# Mutations in a nanobody designed against Stage V sporulation protein S

The target is bacterial Stage V sporulation protein S.

Target sequence: MEVLRVASSSNPKSVAGAIAAVLEQDKQVELLAVGAGAVNQAVKSIAVTRGYVAPKGIELLTMIAFAKIEIDGNEKTAIKFLVEAR

Starting nanobody, numbered sequentially along the chain: QVQLVESGGGLVQAGGSLRLSCAASGRTSSLKEMGWFRQAPGKERESVAAIILRYGFPHYADSVKGRFTISRDNSKNTVYLQMNSLKPEDTAVYYCAALREIYVDLNVPYDYWGQGTQVTVSS

The two are predicted to dock like this:
């Protein structure tokens, strides 16, 4: 399972390209976002990916959950997006 | 620990080409994304390009799209920057950098840095 970190500075089109590249080899990819800005960019990235893959007949299913990650020795709560190609 | 060593810098005339290499050593299995940055005298360091090592997926700063190509050879733990159609404004110290996570975002802090290699483009 490949994991992409999404930041508030992330470009949704660039991240969507990476999601599509992962899904060409694997059926799943996970996005992790800490904070509202990063969550916004993650959601936008998935929406852009849907547009890239819909003409190919591929549907995306997304499960959203909390996750805990460690940054510089500190535990942070992240939002996890498990994206699956069907 | 990871060490990054850049090579391939030098002096080249405008319109010319150079290929930079960055060899990674140490705990390289932890690396997921590598990139190139540059810093010209009196300017802030700026991002150039990066690549997701496993998938070979590149992304570029707008200033270098169409002229520069990033690539990797995972068997050698090495990334390359092919720089074509060089301009005097490309003159800078070029730094290799690496991440243990995939961000696809040239503006995030990178985990490891090389010492840099000088590229000078003369008119």
């Amino acid at each position: 399972m490949e994991v992409l970190r999404v930041a508030s500075s992330s470009n949704p089109k660039s991240v969507a390209g990476a999601i599509a590249a992962v899904l060409e080899q694997d059926k799943q990819v996970e996005l992790l976002a800490v904070g509202a800005g990063a969550v916004n960019q993650a959601v936008k990235s998935i929406a852009v990916t849907r547009g890239y893959v819909a003409p190919k007949g591929i549907e995306l299913l997304t499960m959203i959950a909390f996750a805990k990650i460690e940054i510089d020795g500190n535990e942070k709560t992240a939002i996890k997006f498990l994206v699956e190609a069907r | 620990q990871v060490q990054l060593v850049e090579s391939g810098g030098g002096l080249v005339q405008a319109g010319g080409s150079l290929r930079l290499s960055c060899a990674a050593s140490g705990r390289t299995s932890s690396l997921k994304e590598m990139g190139w940055f540059r810093q010209a005298p009196g300017k802030e360091r700026e991002s150039v390009a990066a690549i997701i090592l496993r998938y070979g997926f590149p992304h570029y700063a707008d200033s270098v799209k169409g002229r520069f190509t990033i690539s990797r050879d995972n068997s050698k733990n090495t990334v390359y920057l092919q720089m074509n159609s060089l301009k005097p404004e490309d003159t800078a110290v070029y730094y290799c950098a690496a991440l243990r996570e995939i961000y696809v975002d040239l503006n995030v802090p990178y985990d490891y840095w090389g010492q840099g290699t000088q590229v000078t483009v003369s008119s």

All structures and binding effects here are model predictions, and experiments might show otherwise.

Variant 1. V108→D changes a binder CDR3 residue that only grazes target A7 and S9. Binding is expected to decrease sharply relative to the starting design. D108 grazes only A7, and binder D105 stops packing on target S9, although Y103 and V104 gain contacts with target R5 and V15. A negative charge close to D105 may unsettle the loop. The mutation is dropped.

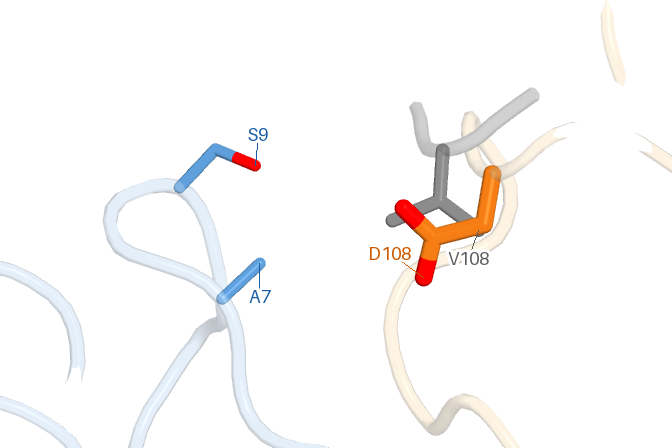
V108→D beside target A7 and S9, with the old side chain in gray, the new one in orange and target residues in blue. The close-ups each come from a single predicted structure, whose polar contacts are dashed; the description keeps to bonds found in a majority of the models.

Variant 2. H59→V replaces a CDR2 histidine that has no lasting contact with the target. The predicted association improves. V59 packs against target S14, so the compact nonpolar side chain probably fits better beside the target helix. This becomes the best design so far.

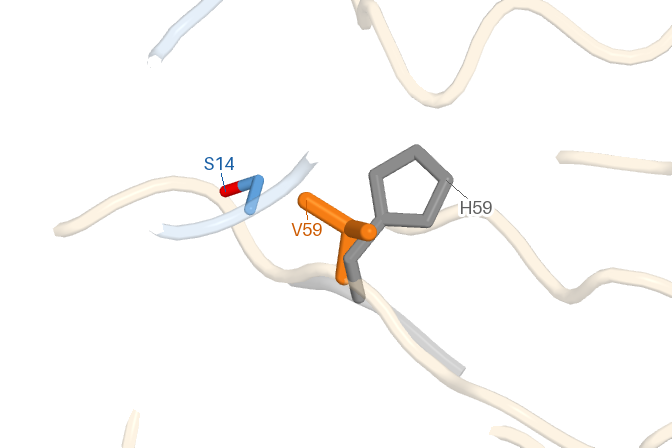
H59→V with target S14.

Variant 3. E101→G and D105→G remove two CDR3 side chains. E101 packs on target R5 and forms a salt bridge with it, while D105 packs on and hydrogen-bonds to target S9 and S10. The binder ends up binding worse in the model. G101 has no stable contact and G105 only brushes S10. Binder V104 gains contacts with target L4, R5 and S10, but these apparently cannot offset the lost side chains and the flexibility of two glycines. Neither mutation is kept.

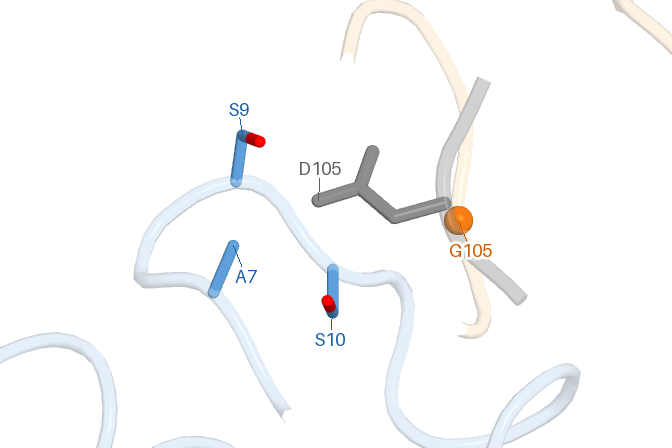
D105→G with target A7, S9 and S10.

Variant 4. L99→D and D105→N alter CDR3 at a residue with no steady target contact and at the one holding the target's S9–S10 loop. The binder is predicted to bind more tightly. N105 still hydrogen-bonds to both serines, though without the packing or the bond to the S10 backbone, and D99 makes no steady contact. A neutral amide may be easier to bury than a carboxylate, but the two mutations are not tested separately. Both are carried forward.

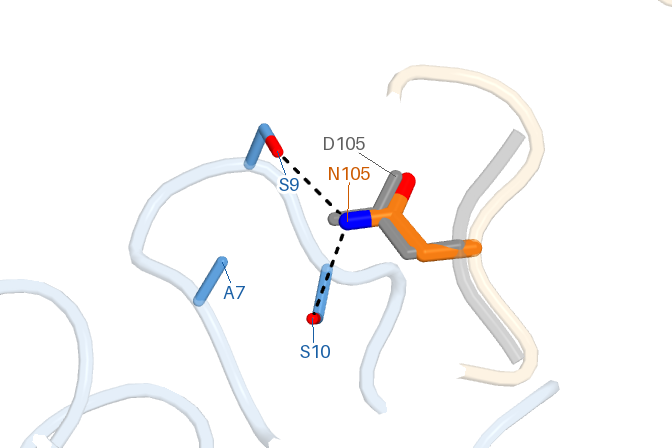
D105→N with target A7, S9 and S10.

Variant 5. S29→F and S30→I enlarge two CDR1 residues, neither in steady contact with the target. Binding is expected to stay level with the best design so far. The new side chains do not engage the target either, which probably explains the lack of effect. The pair is not adopted.

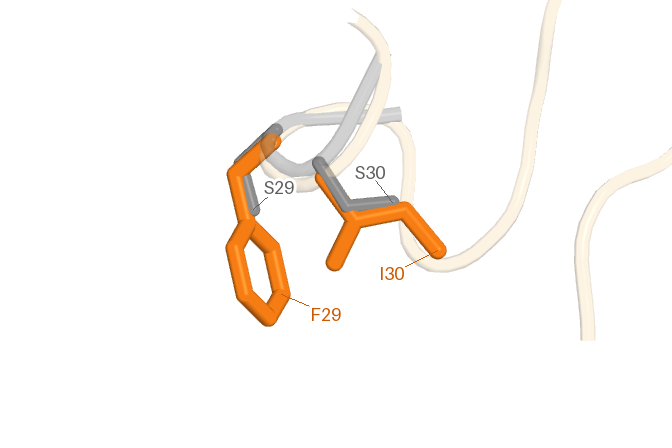
S29→F and S30→I, with no target residue near enough to be drawn.

Variant 6. N105→Y replaces the amide that hydrogen-bonds to target S9 and S10. The modelled association deteriorates. Y105 packs on target V6, A7 and S10 but makes neither hydrogen bond, while binder Y55 and F57 gain packing on the helix. This target loop seems to prefer a short polar partner to a large ring, and N105 stays.

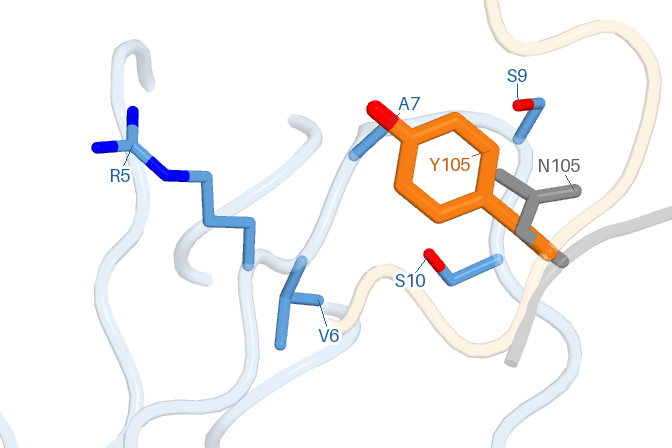
N105→Y with target R5, V6, A7, S9 and S10.

Variant 7. I52→F changes a CDR2 residue that grazes target A18, and V104→T a CDR3 residue that packs on target S14 and A18. The binder ends up with much worse predicted binding. F52 packs on A18, while T104 trades the valine's contacts for packing on target V15 and hydrogen bonds to R5 and S10. Binder R54 loses its salt bridge to target E2, and N105 its bond to target S9. Crowding at A18 or a polar group on a largely nonpolar patch could be responsible. Both mutations are discarded.

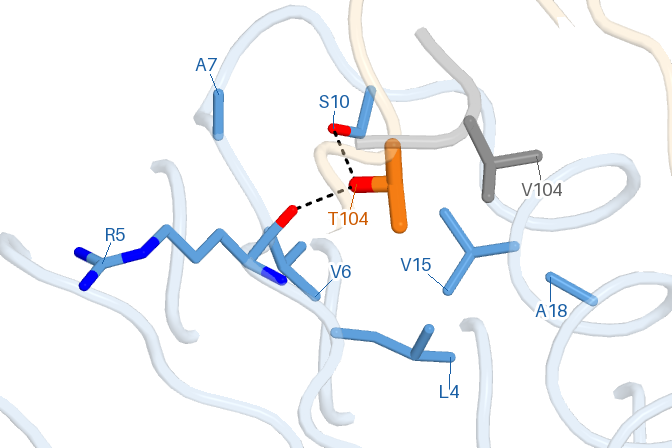
V104→T with target L4, R5, V6, A7, S10, V15 and A18.

Variant 8. I102→A and V108→I both lie in CDR3. I102 packs on target E2 and L4 and forms a backbone hydrogen bond with R5 on the target's strand, whereas V108 has no steady contact at this stage. The binder is predicted to bind far less tightly. A102 keeps the backbone bond but loses the packing, and I108 adds no contact. Binder K32, R54 and Y55 all lose their polar links to target E2, suggesting that I102 helps organize this region, although a role for I108 cannot be excluded. Neither is kept.

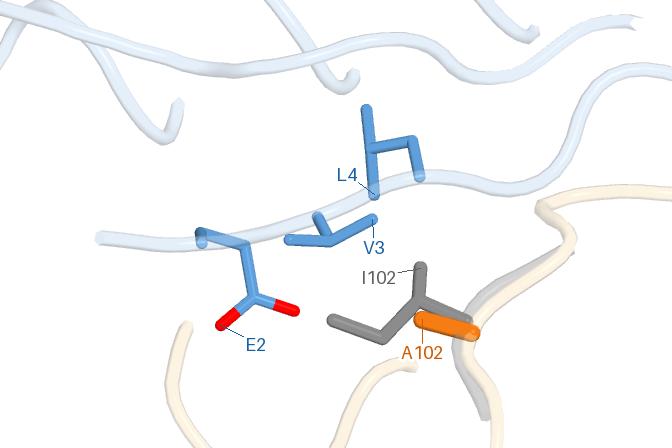
I102→A with target E2, V3 and L4.

Variant 9. S30→I in CDR1 is combined with E101→I and P109→D in CDR3. Of the old residues, only E101 steadily contacts the target, through packing and a salt bridge with R5. Binding is expected to increase relative to the best design so far. I101 still packs on R5, I30 and D109 make no steady contact, and binder Y55 gains packing on target A21. The salt bridge is therefore dispensable in this combination, perhaps because isoleucine covers the arginine's aliphatic stem well. The gain cannot be assigned to one mutation, and all three are carried forward.

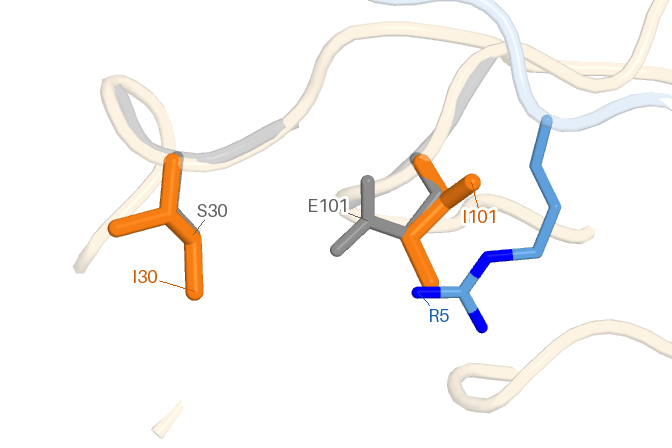
E101→I and S30→I, shown with target R5.

Variant 10. I101→P replaces the isoleucine that packs on target R5. The predicted association deteriorates greatly. P101 still packs on R5, but binder N105 loses its hydrogen bond to target S10. Proline's constrained backbone may distort CDR3 beyond the mutated position. I101 is retained.

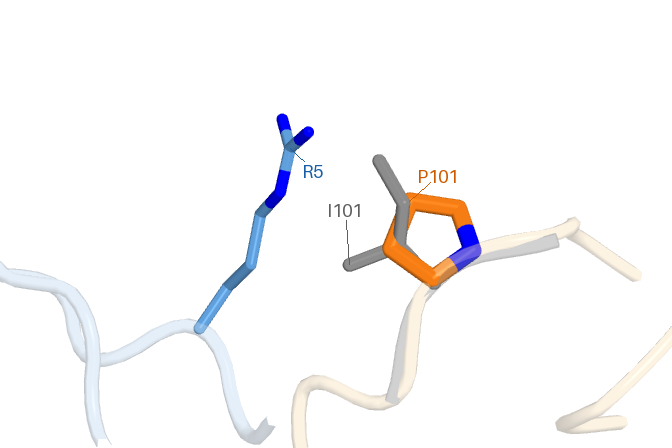
I101→P with target R5.

Variant 11. F57→L changes a CDR2 ring lying across target G17, A18 and A21. It comes with I101→F and N107→V in CDR3, where the old residues pack on target R5 and S9, respectively. The binder ends up binding much worse in the model. L57 reaches only A18, F101 still packs on R5, and V107 loses S9. The helix's small residues offer a flat surface that probably suits a ring better than leucine, though the other mutations may contribute. None is kept.

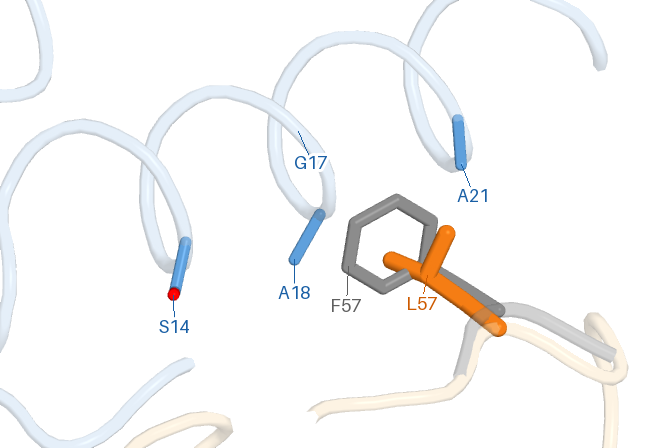
F57→L with target S14, G17, A18 and A21.

Variant 12. N107→M replaces the CDR3 asparagine that packs on target S9. The binder is predicted to bind about as tightly as before. M107 packs on the same serine, so this contact does not seem to need an amide. N107 stays in place.

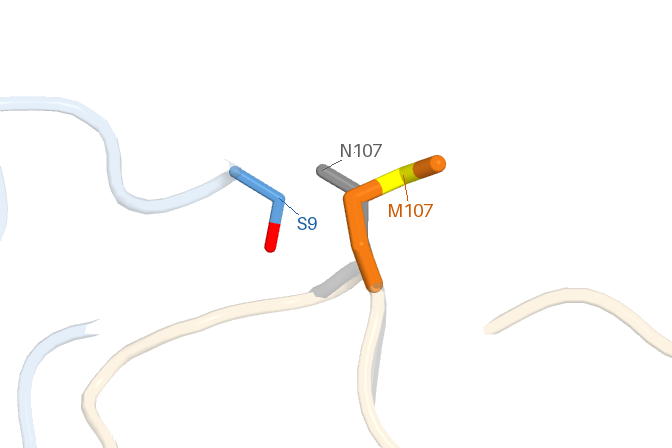
N107→M with target S9.

Variant 13. I102→W enlarges the residue that packs on target E2 and L4 and pairs with the R5 backbone. Binding is expected to fall far below that of the best design so far. The model cannot place the binder with confidence, so new contacts cannot be described. The indole is plausibly too large for the space beside the strand, and it is rejected.

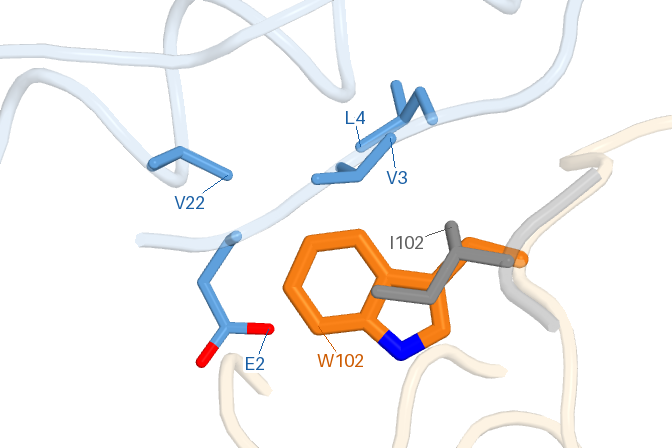
I102→W with target E2, V3, L4 and V22.

Variant 14. Y55→W and V59→I in CDR2 accompany I102→F. Y55 hydrogen-bonds to target E2 and D26 and packs on E2, A21, V22 and Q25. V59 now only grazes target S14, and I102 sits against target E2 and L4. The modelled association deteriorates severely, and no reliable binding pose emerges. Another ring at 102 may again be too bulky, and tryptophan lacks the tyrosine hydroxyl, but these effects cannot be separated. All three mutations are dropped.

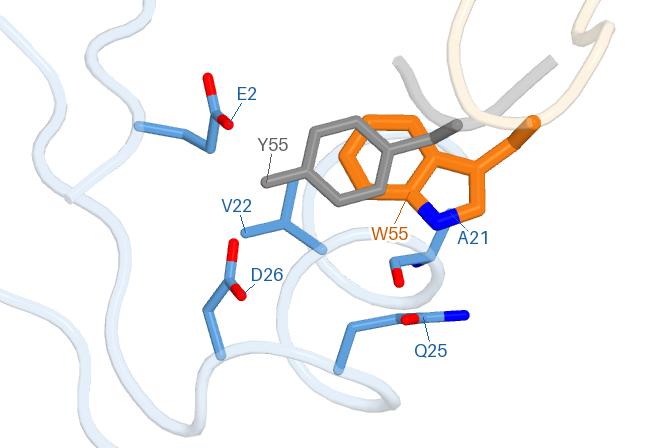
Y55→W with target E2, A21, V22, Q25 and D26.

Variant 15. Y55→S and F57→V remove both CDR2 rings that lie on the target helix, and I101→Y changes the residue against target R5. The binder ends up with far worse predicted binding. Its pose shifts, with S55 hydrogen-bonding to target E2 and Q25, V57 packing on A21 and V22, and Y101 on R5. Binder R54 and N105 gain contacts, but K32 and I102 lose theirs with target E2, and V104 leaves target S14. The smaller CDR2 side chains probably cannot hold the original register on the helix. The variant is discarded.

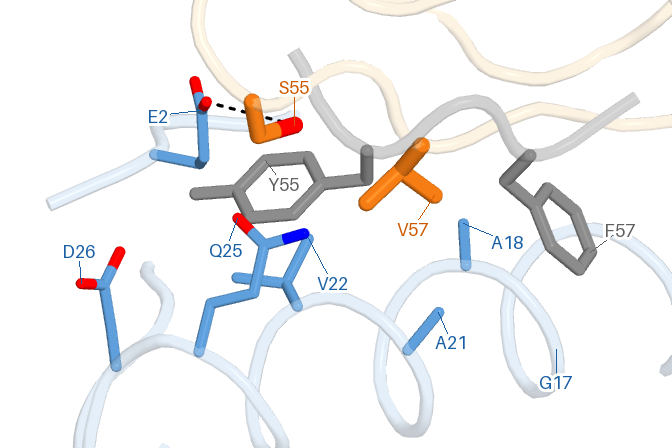
Y55→S and F57→V with target E2, G17, A18, A21, V22, Q25 and D26.

Variant 16. I101→G removes the side chain that packs on target R5. The binder is predicted to bind less tightly. G101 hardly reaches R5, binder I102 stops packing on target E2, and N105 loses its bond to target S10. Position 101 thus seems to support neighboring CDR3 contacts as well as its own. The isoleucine stays.

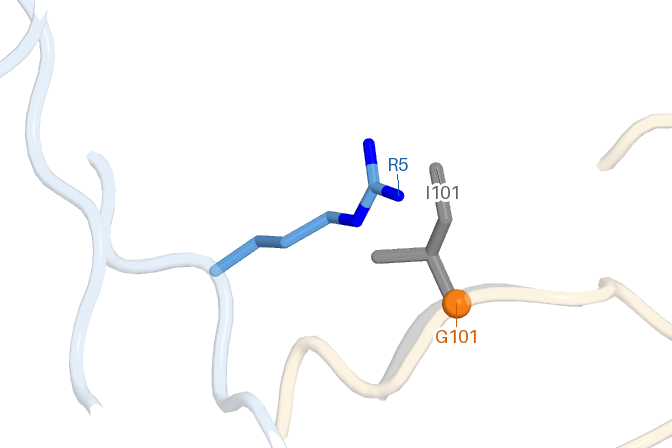
I101→G with target R5.

Variant 17. Y55→K replaces the tyrosine that links target E2 and D26 with the helix, and N107→S shortens the residue on target S9. Binding is expected to decrease sharply relative to the best design so far, and the binder's placement becomes uncertain. Although lysine complements the two acidic residues in charge, it probably cannot reproduce the ring's packing. S107 may also contribute, and neither mutation is kept.

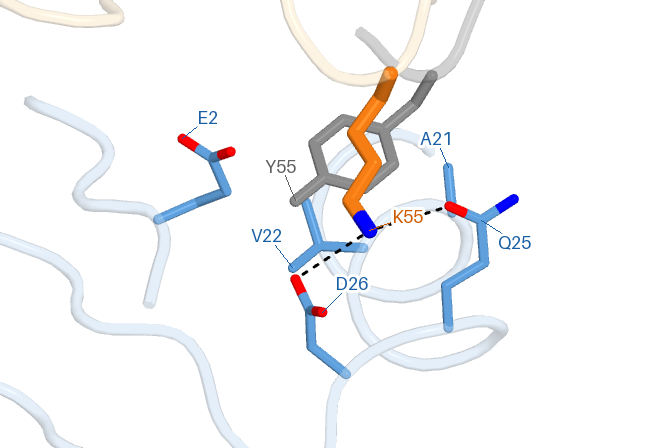
Y55→K with target E2, A21, V22, Q25 and D26.

Variant 18. R54→K changes a CDR2 residue that forms a salt bridge with target D26, and V104→R replaces the valine on target S14 and A18. The predicted association deteriorates greatly, leaving no trustworthy pose. Forcing a long, charged side chain into the valine's place against the helix is a likely cause, though the lysine is not tested alone. Both are rejected.

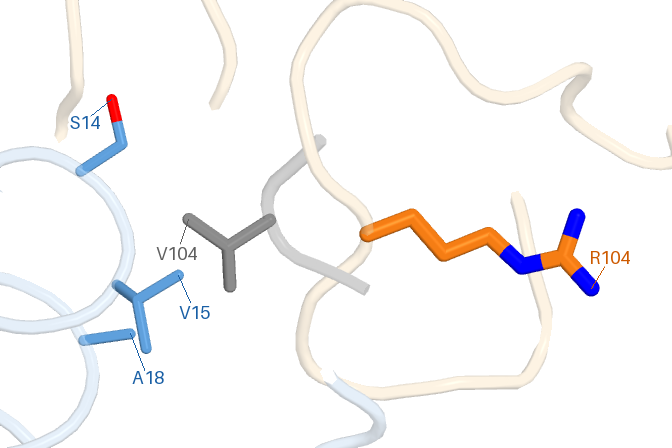
V104→R with target S14, V15 and A18.

Variant 19. F57→Y adds a hydroxyl to the ring on target G17, A18 and A21. D99→L and I101→E restore starting residues, one without steady target contact and one packing on target R5. The binder ends up binding worse in the model. Y57 keeps its packing and adds a hydrogen bond to the target S14 backbone, E101 regains the R5 salt bridge, and L99 makes no steady contact. These added bonds do not explain the decline, which could reflect the cost of burying polar groups or the loss of D99. None of the three is kept.

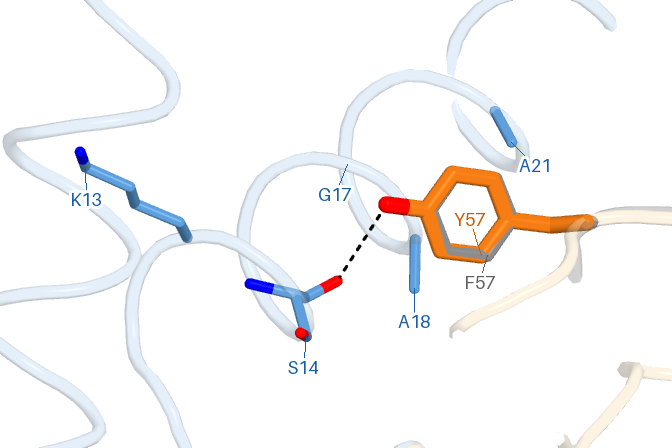
F57→Y with target K13, S14, G17, A18 and A21.

The best design overall is variant 9, which carries S30→I, H59→V, L99→D, E101→I, D105→N and P109→D. It is predicted to bind far better than the starting design, with a confidently modelled interface.

Final sequence: QVQLVESGGGLVQAGGSLRLSCAASGRTSILKEMGWFRQAPGKERESVAAIILRYGFPVYADSVKGRFTISRDNSKNTVYLQMNSLKPEDTAVYYCAADRIIYVNLNVDYDYWGQGTQVTVSS

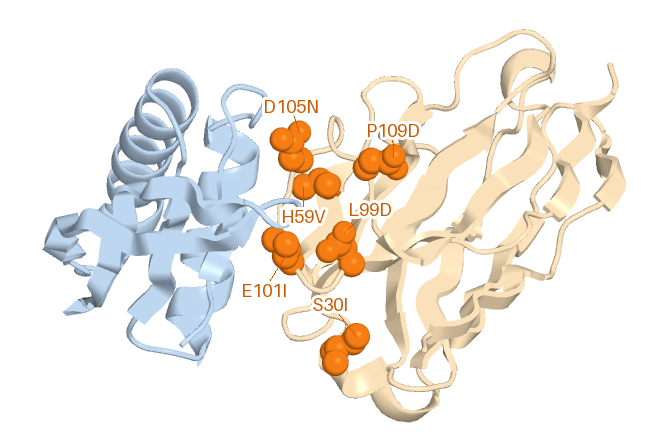
The final complex, with the target in pale blue, the binder in pale orange and side chains that differ from the start as orange spheres.

Against the target helix, the predictions favor aromatic rings at binder positions 55 and 57, with Y55 also hydrogen-bonding to target E2 and D26. They favor compact nonpolar side chains nearby, as in V59 and V104, with I52 resting on target A18. Binder K32 and R54 supply positive charges for target E2 and D26, respectively.

Along the target strand, the predictions favor a medium-sized aliphatic residue at binder position 102, which packs on E2 and L4 and pairs with the R5 backbone. Binder I101 and Y103 pack on R5 without needing a salt bridge. The target's S9–S10 loop suits a short hydrogen-bonding residue such as binder N105, while position 107 accepts asparagine or methionine.

The predictions argue against glycine or proline at binder position 101, tryptophan at 102, tyrosine at 105 and aspartate at 108. On evidence from combined mutations only, they also disfavor losing the rings at 55 and 57, shrinking 102, and placing polar or charged residues at 104.